The target is the toxin CcdB.

Target sequence: MAQFDVYAPANGTALVVDIQSDVLDGLATRAVIPLVPLQAAPKPIIRLNPMMDVNGIAHSLMTDWMSAVPKSVLGQPVTNLAAHRDSIVSAVDMLVTGI

Starting binder, a nanobody (VHH), with residues numbered sequentially as shown: QVQLVESGGGLVQPGGSLRLSCAASGSETISLPRGWYRQAPGKQRELVAHITANGITYYADSVKGRFTISRDNAKNTVYLQMNSLKPEDTAVYYCNEFILKYYEDEDPDFDIENSWGQGTQVTVSS

Folding the sequences together gives this model.
Amino acid sequence: MAQFDVYAPANGTALVVDIQSDVLDGLATRAVIPLVPLQAAPKPIIRLNPMMDVNGIAHSLMTDWMSAVPKSVLGQPVTNLAAHRDSIVSAVDMLVTGI
Amino acid sequence: QVQLVESGGGLVQPGGSLRLSCAASGSETISLPRGWYRQAPGKQRELVAHITANGITYYADSVKGRFTISRDNAKNTVYLQMNSLKPEDTAVYYCNEFILKYYEDEDPDFDIENSWGQGTQVTVSS
Repeated sequence: MAQFDVYAPANGTALVVDIQSDVLDGLATRAVIPLVPLQAAPKPIIRLNPMMDVNGIAHSLMTDWMSAVPKSVLGQPVTNLAAHRDSIVSAVDMLVTGI
Repeated sequence: QVQLVESGGGLVQPGGSLRLSCAASGSETISLPRGWYRQAPGKQRELVAHITANGITYYADSVKGRFTISRDNAKNTVYLQMNSLKPEDTAVYYCNEFILKYYEDEDPDFDIENSWGQGTQVTVSS
């Protein structure tokens, strides 16, 4: 499991992206942010909810819905969003610092 | 499942105030992050204010300084105090709650439940 891995639930449709640093891989939990298809998402907040493609479908990063889950519930990743690292980190900075 | 009921909307003059309430009920009565969104005719639903379980708040720029979100965890209710109302605040206001559930038993899994209320109309006109 690596930073920016994307997970799908076995019995659901919502995706989450793991934003926890790889240096913290020893912790029992992961910080995750939901990914919602744009057609189902509210109007994006600039910088906080960047758009990114996940397997060909545009999603909004719902940074304001950030949560923590045990590693054991995430299963196998379906893709990785490391290519969007700068947008994701910027959204998290916005959430945490407001600047 | 969680059911959200908004109340407190109505017709008000510019400069007036309203207080919206969003009460949650259902099989789970835990305190969760909750948001107020609004949708004006012909426009996309947009976030107005959000409050975390711990009381951390966020406001859209268009409402900062005029609107205040708060929560009463004992009543499982979130409020939106709207002051200095303007005609551009006219919209249907929706309460939203999301929950990231996870299960650590023999079939580990997670799910996100995203609940919306029916909405309450706010109309600001002279």

All structures and outcomes below were computed; every change in binding is a prediction, and none was measured.

### Mutant 1

The mutations L100Q, Y102F and E104D, all in CDR3, were introduced together into the starting design. This mutant was predicted to bind far worse, so the starting design was kept. In it, L100 packed on the target's S67 and V69, Y102 lay against V69, P70 and V73, and E104 touched P70. The model could not place the mutant reliably, so the new contacts cannot be read. Q100 did put a polar side chain where leucine had met V69, which may have contributed.

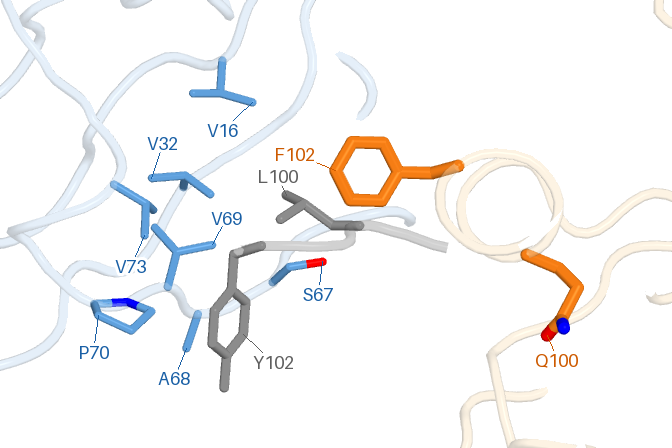
Close-up of Y102F and L100Q near target residues S67, V69, P70 and V73, with the old side chains in gray, the new ones in orange and the target in blue. Here and below, any dashes link polar atoms that lie close in one sampled model; the description keeps to bonds found in a majority of the models.

### Mutant 2

P33Q in CDR1, T52S in CDR2 and D109G in CDR3 were made next, again on the starting design. The mutant was predicted to bind far better and became the best design so far. P33 and T52 had made no steady contact with the target; Q33 hydrogen-bonded to W65 and packed on it, and S52 lay against D64. D109 had packed on A10, with its side chain hydrogen-bonded to the backbone of A10 and N11. G109 gave that up and only grazed V73. The whole binder also shifted, gaining contacts from L32 to W65, N54 to L95 and I56 to L48, while framework contacts of Y37, Q44 and R45 with P42 and K43 were lost. The gain therefore cannot be assigned to one mutation.

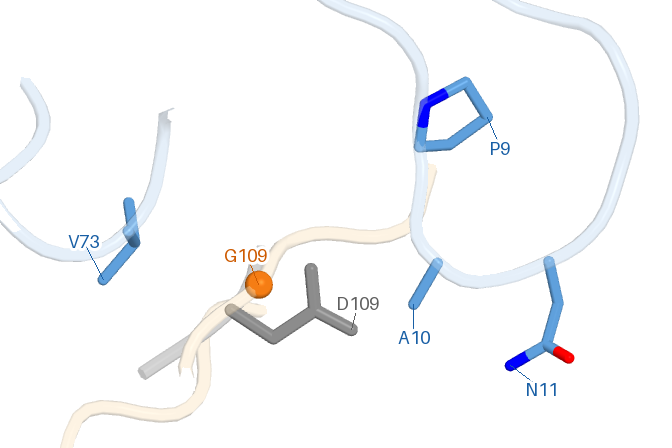
Close-up of D109G near target residues A10, N11 and V73.

### Mutant 3

L32I in CDR1 was combined with E104F and I112L in CDR3. Compared with the best design so far, the mutant was predicted to bind far worse, and it was dropped. L32 had packed on W65, but I32 made only slight contact there. F104 kept the contact with P70 and added V73, while L112 kept A14 but exchanged P34 for V16. Elsewhere, N54 lost L95, I56 lost L48 and F98 lost P42. These losses may outweigh the added packing of F104, but the three mutations cannot be separated.

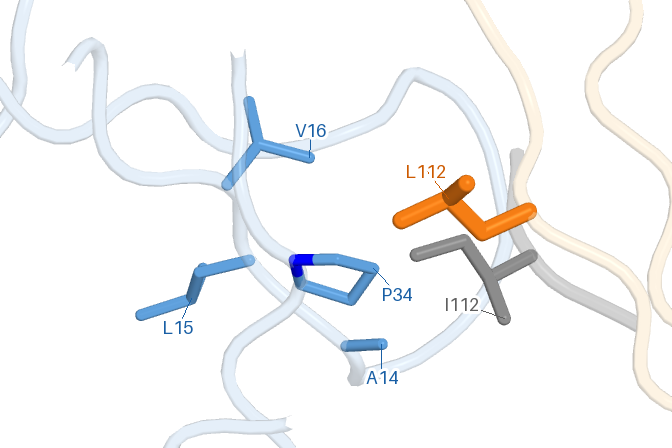
Close-up of I112L near target residues A14, V16 and P34.

### Mutant 4

Three CDR2 mutations, N54R, I56A and Y58T, were tested together. They were predicted to make binding worse, and the best design so far stayed in place. N54 had packed on D64 and L95; R54 retained only a weak touch on D64, despite its opposite charge. I56 had packed on L48 and D64, and A56 held neither firmly, probably because alanine is so small. T58 did pack on K43, which Y58 had only brushed. The binder's own K64 also came close to K43, placing two positive charges near each other.

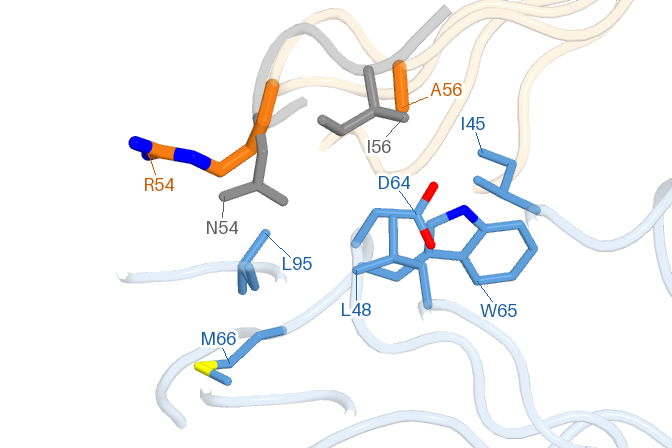
Close-up of N54R and I56A near target residues L48, D64 and L95.

### Mutant 5

I30H and L32M in CDR1 were joined by F98L in CDR3. The prediction was far worse binding, and none of the three was carried forward. I30 had been a marginal contact at S67 and A68, and H30 was no better. M32 still packed on W65 and even reached P34. F98 had packed on both P42 and W65, whereas L98 kept only W65. The loss at P42 may be part of the explanation, though the modest change in contacts does not fully account for so large a drop.

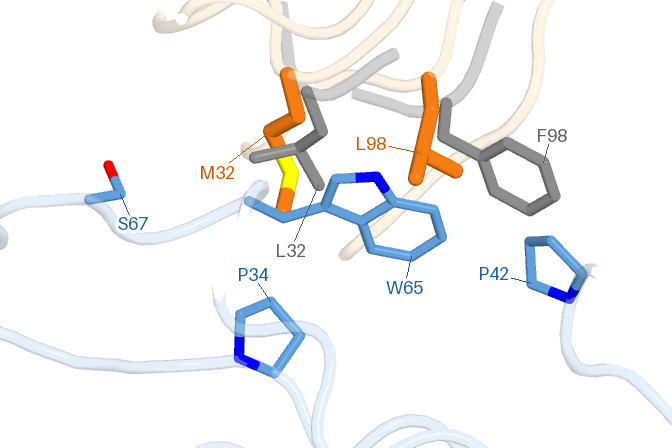
Close-up of L32M and F98L near target residues P34, P42 and W65.

### Mutant 6

L100N and D111Q, both in CDR3, were made on the best design so far. This mutant was predicted to bind far worse and was rejected. D111 had packed on N11, hydrogen-bonded to its side chain, and also hydrogen-bonded to the backbone of A10 and N11. L100 had made only light contact with S67 and V69. No dependable placement was obtained for the mutant, so what became of these contacts is unknown. Q111 is polar but lacks aspartate's negative charge, a possible factor alongside the change at position 100.

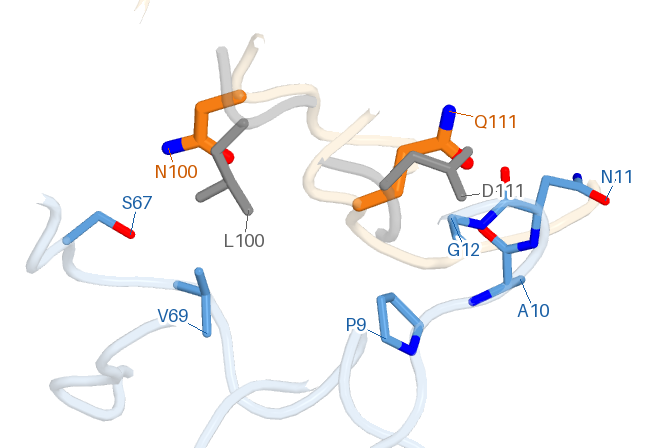
Close-up of D111Q and L100N near target residues A10, N11, S67 and V69.

### Mutant 7

The CDR2 mutations A53K, N54V and Y58K were introduced together. They were predicted to improve binding, and the mutant became the best design so far. A53 had hardly met D64. K53 packed on W65 and hydrogen-bonded to S67 and to the backbone of M66, probably because lysine is longer and ends in a charged, polar group. V54 kept D64 but lost L95, and K58 packed on K43 despite the like charge. Nearby, S52 gained a hydrogen bond to D64 and H50 packed on P42, while I56 lost D64. K53 brought the most new contacts, but its share of the gain was not isolated.

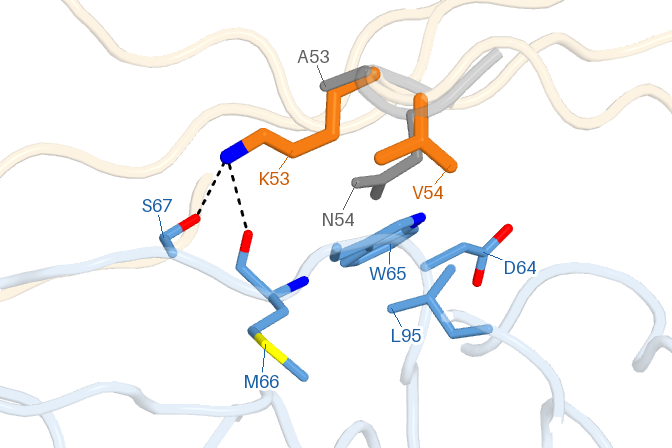
Close-up of N54V and A53K near target residues D64, W65, M66 and S67.

### Mutant 8

L32F in CDR1, K53M in CDR2 and F98Y in CDR3 were tried next. Against the best design so far, the mutant was predicted to bind far worse and was not kept. F32 held W65 and added P34. M53, however, had no steady contact with the target, losing the hydrogen bonds of K53 to S67 and the M66 backbone. Y98 kept W65 but not P42. S52 and V54 also lost their contacts with D64. Methionine is uncharged and a poor hydrogen-bonding partner, which probably explains the loss at position 53.

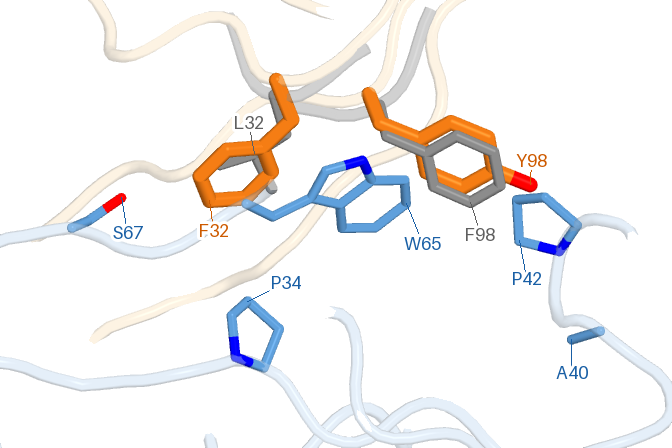
Close-up of L32F and F98Y near target residues P34, P42 and W65.

### Mutant 9

The next combination was L32I in CDR1 with K53S and V54L in CDR2. It was predicted to bind far worse, leaving the best design so far unchanged. I32 still packed on W65, and L54 kept D64 while reaching L95. S53 made no steady contact, so all the interactions of K53 with W65, M66 and S67 disappeared. S52 lost its hydrogen bond to D64, and F98 lost P42. Serine is polar but short, and probably could not span the distance that lysine had covered.

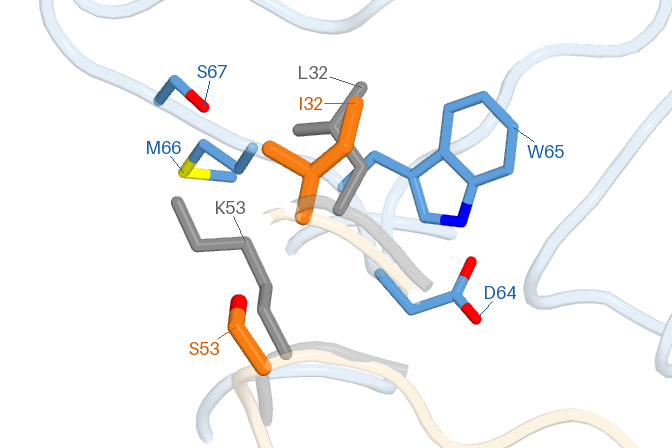
Close-up of K53S and L32I near target residues W65, M66 and S67.

### Mutant 10

K58V in CDR2 and Y102L in CDR3 were paired. The mutant was predicted to bind better and replaced the best design so far. K58 had packed on K43; V58 did so too and added I45. L102 kept Y102's packing on V69 and V73 but gave up P70. Y103 now packed on A10, and D111 gained a hydrogen bond to the backbone of G12, while I56 lost L48 and E104 lost P70. Removing a positive charge beside K43 may have helped, but the two mutations were not tested apart.

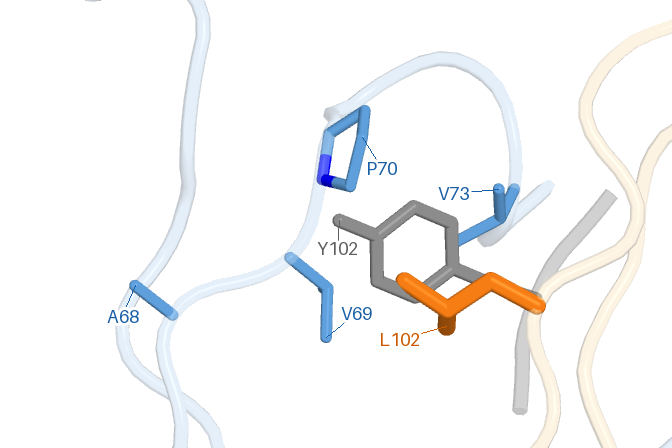
Close-up of Y102L near target residues V69, P70 and V73.

### Mutant 11

L32Y in CDR1 was made with E104F and G109D in CDR3. Binding was predicted to be worse, and the three mutations were discarded. On paper they added contacts: Y32 held W65, reached P34 and hydrogen-bonded to S67; F104 packed on P70 and V73; and D109 hydrogen-bonded to the backbone of A10. In exchange, K53 lost its hydrogen bond to S67, V54 lost D64 and L102 lost V69. The new contacts may have come at the expense of established ones, though the contacts alone do not settle it.

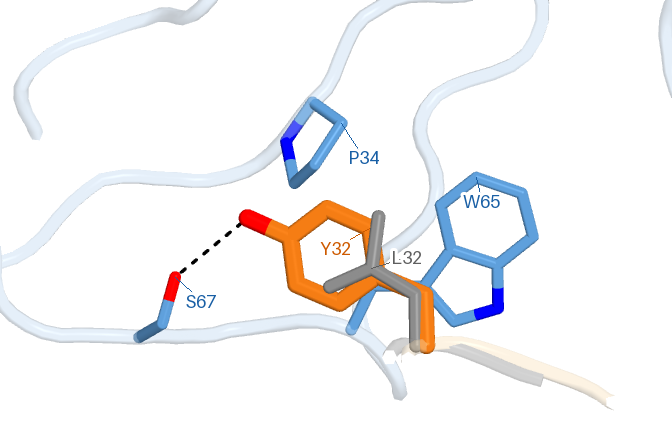
Close-up of L32Y near target residues P34, W65 and S67.

### Mutant 12

H50Y and K53R in CDR2 were combined with F98I in CDR3. This mutant, too, was predicted to bind worse than the best design so far, which was retained. R53 reproduced every contact of K53 with W65, M66 and S67, as its similar length and charge would suggest. Y50 remained a loose neighbor of P42 and K43. I98 kept W65 but lost P42, while L47 lost K43 and D111 lost the G12 backbone. The contacts of R53 therefore offer no explanation for the decline.

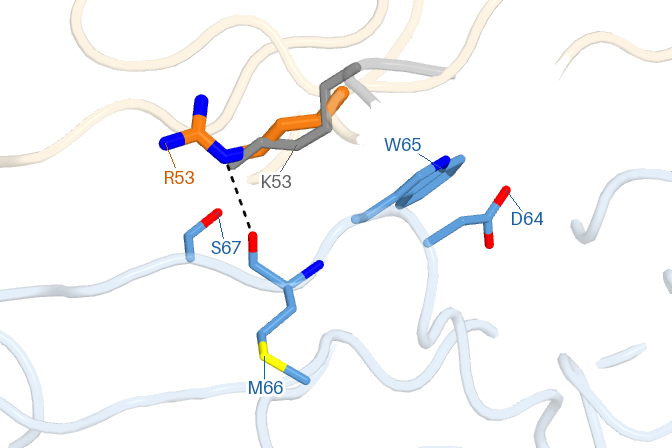
Close-up of K53R near target residues W65, M66 and S67.

### Mutant 13

Q33V in CDR1, V54Y in CDR2 and G109R in CDR3 were introduced. They were predicted to weaken binding, and the mutant was set aside. V33 still packed on W65 but lost the hydrogen bond, which a valine side chain cannot make. Y54 kept D64 and gained M66 and L95, including a hydrogen bond to the M66 backbone. R109 packed on A10, where Y103 and D111 no longer did, and K53 lost its packing on W65. New contacts thus appeared beside lost ones, with no way to apportion the effect.

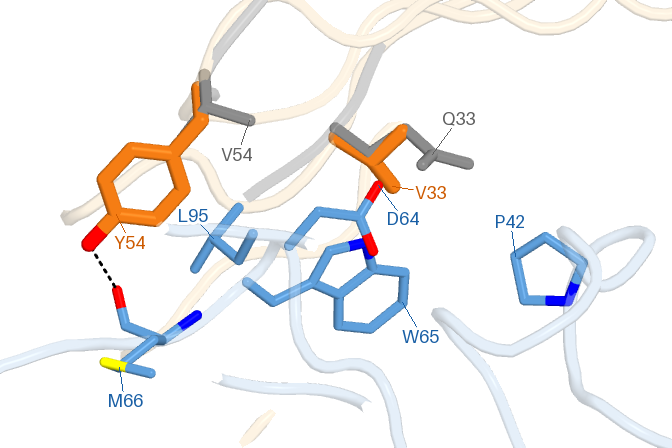
Close-up of V54Y and Q33V near target residues D64, W65, M66 and L95.

### Mutant 14

K53W in CDR2 and D111S in CDR3 were tested as a pair. The mutant was predicted to bind worse, so the best design so far was kept. W53 still packed on W65 and hydrogen-bonded to the backbone of D64 and M66, but not to S67. D111 had packed on A10 and N11 and hydrogen-bonded to the N11 side chain and the backbone of A10, N11 and G12. S111 kept only packing on N11. Serine is shorter and uncharged, which probably accounts for the loss of that network.

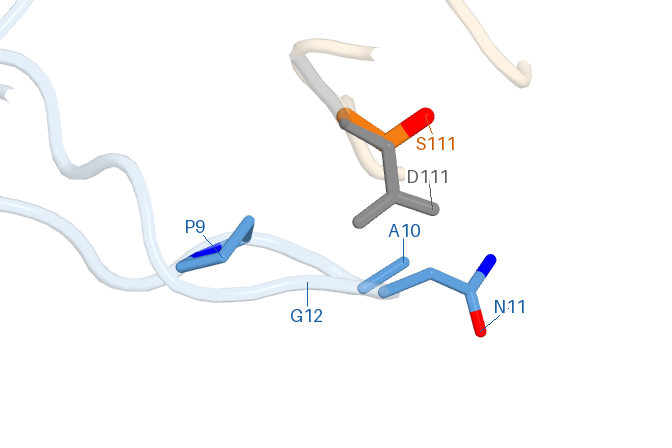
Close-up of D111S near target residues A10, N11 and G12.

### Mutant 15

F98L, L102M and F110W, all in CDR3, came next. Far worse binding was predicted, and the mutant was rejected. W110 preserved the packing of F110 on Y7, A8, P9, L15, V16 and L74, and added a hydrogen bond to the A8 backbone. M102 kept V69 and V73 and regained P70. L98, however, lost P42, and other contacts vanished: L47 with K43, S52's hydrogen bond to D64 and Y103 with A10. These losses may matter, but they do not clearly explain the size of the drop.

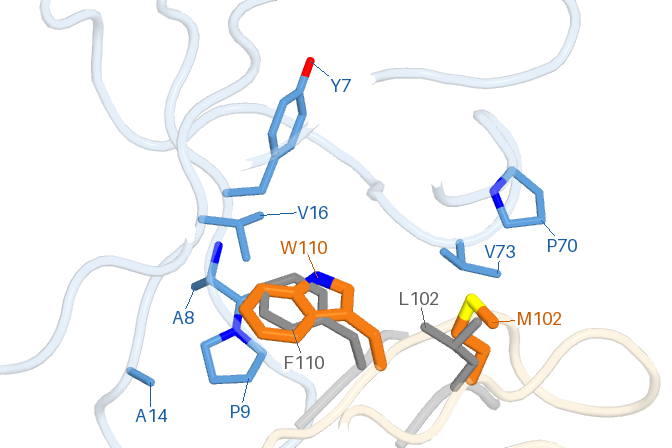
Close-up of F110W and L102M near target residues Y7, A8, P9, V16, P70 and V73.

### Mutant 16

Q33L in CDR1 was joined with Y103N and D111Y in CDR3. The best design so far survived this comparison, as the mutant was predicted to bind worse. L33 packed on W65 and P42 but could not keep the hydrogen bond to W65. N103 lost A10. Y111 packed on N11, yet all the hydrogen bonds of D111 were gone. Tyrosine is bulkier and lacks aspartate's charge, a likely reason for that last change.

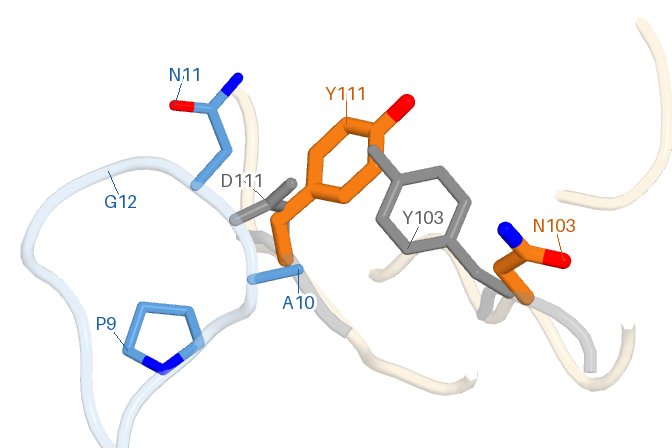
Close-up of D111Y and Y103N near target residues A10, N11 and G12.

### Mutant 17

H50E and K53Y in CDR2 were made together with F110L in CDR3. The mutant was predicted to bind far worse and went no further. E50 stayed a weak contact of P42 and K43, even with a charge opposite to K43. Y53 lost all steady contact with the target. L110 kept the backbone-to-backbone hydrogen bond with A10, but its packing shrank to V16 and V73. Leucine is smaller than phenylalanine and has no ring, so it probably filled the pocket around Y7, P9 and L74 less well.

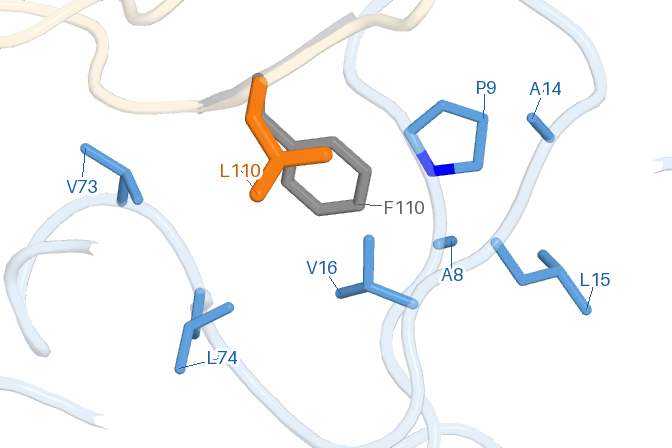
Close-up of F110L near target residues A8, P9, L15, V16, V73 and L74.

### Mutant 18

Q33R in CDR1 was combined with F98I and P108G in CDR3. Predicted binding was far worse, and the best design so far remained unchanged. R33 packed on W65 without the hydrogen bond that Q33 had made. I98 again kept W65 but not P42, and G108 was as marginal at S72 and V73 as P108 had been. L47 lost K43 and S52 lost its hydrogen bond to D64. The missing P42 contact may have contributed, but the combined mutations prevent a firm assignment.

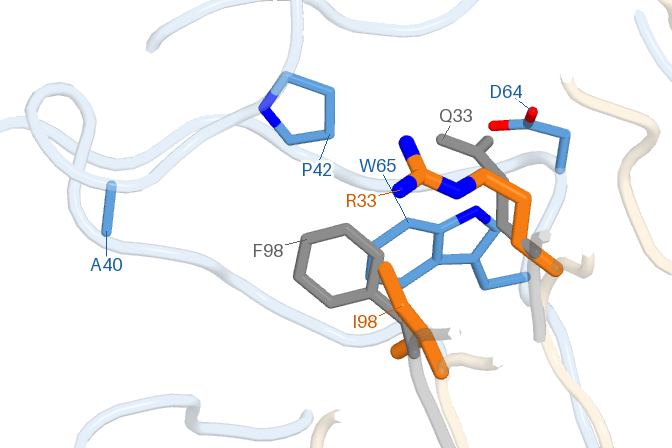
Close-up of Q33R and F98I near target residues P42 and W65.

### Mutant 19

L32E in CDR1 and F110L in CDR3 were tested together. They were predicted to make binding far worse, and neither was adopted. L32 had packed on W65, while E32 only skimmed S67, plausibly because a charged side chain suits an aromatic surface poorly. L110 packed on P9, V16 and V73, losing Y7, A8, L15, L74 and the backbone hydrogen bond with A10. The binder also shifted: Q33 turned from W65 to the D64 backbone, and Y37 and Q44 regained P42 and K43.

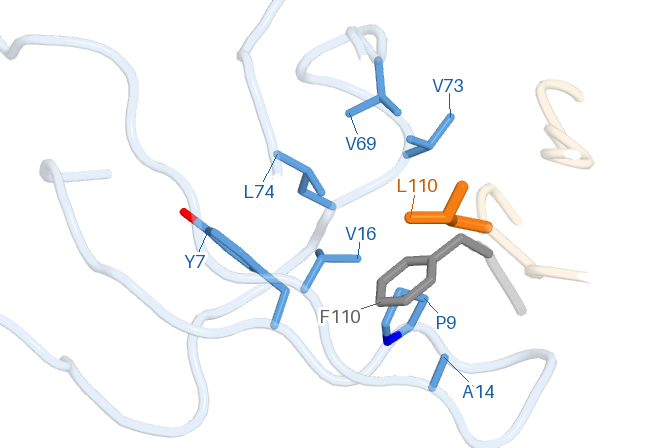
Close-up of F110L near target residues Y7, P9, V16, V73 and L74.

### The best design overall

The best design was mutant 10, which carries P33Q, T52S, A53K, N54V, Y58V, Y102L and D109G relative to the start and is predicted to bind far better than it.

Final binder sequence: QVQLVESGGGLVQPGGSLRLSCAASGSETISLQRGWYRQAPGKQRELVAHISKVGITVYADSVKGRFTISRDNAKNTVYLQMNSLKPEDTAVYYCNEFILKLYEDEDPGFDIENSWGQGTQVTVSS

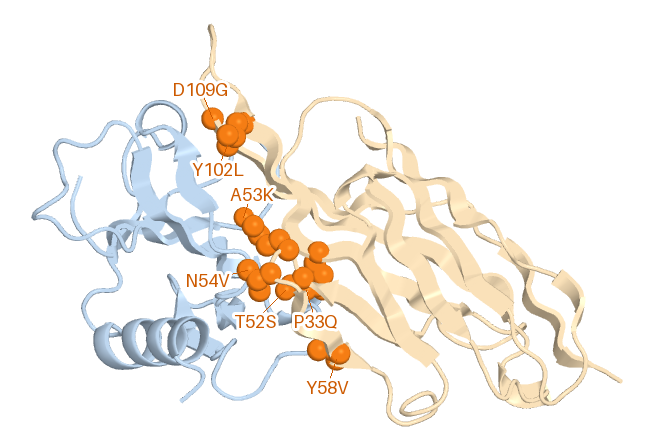
The whole final complex, with CcdB in pale blue, the binder in pale orange and the side chains that differ from the start as orange spheres.

### What this target wants from a binder

The predictions favor a large aromatic side chain at F110, set among Y7, A8, P9, L15, V16 and L74. Both mutants with leucine there lost much of this packing and fared far worse, though other mutations accompanied it. Tryptophan kept the packing, so its poor result remains unexplained. Phenylalanine is also favored at position 98: leucine, isoleucine and tyrosine all lost P42, always in mutants predicted to be worse.

Around W65, the predictions favor leucine at position 32, glutamine at 33 and lysine at 53. Glutamine both packs and hydrogen-bonds, and its valine, leucine and arginine replacements lost the bond. Position 53 needs reach and a polar end; methionine, serine and tyrosine lost contact, while arginine and tryptophan kept much of it without a predicted gain.

Aspartate is favored at position 111, where its side chain bonds to the A10–G12 loop; serine and tyrosine lost those bonds. Near K43 and I45, valine at position 58 served well, and leucine at 102 suited V69 and V73. Both arrived together, so their separate value is uncertain.

What to avoid, with the same caution about combined mutations, is a charge at position 32, a short or poorly bonding side chain at 53, and the loss of aspartate at 111. Extra contacts alone are a poor guide: several mutants gained some and were still predicted to bind worse.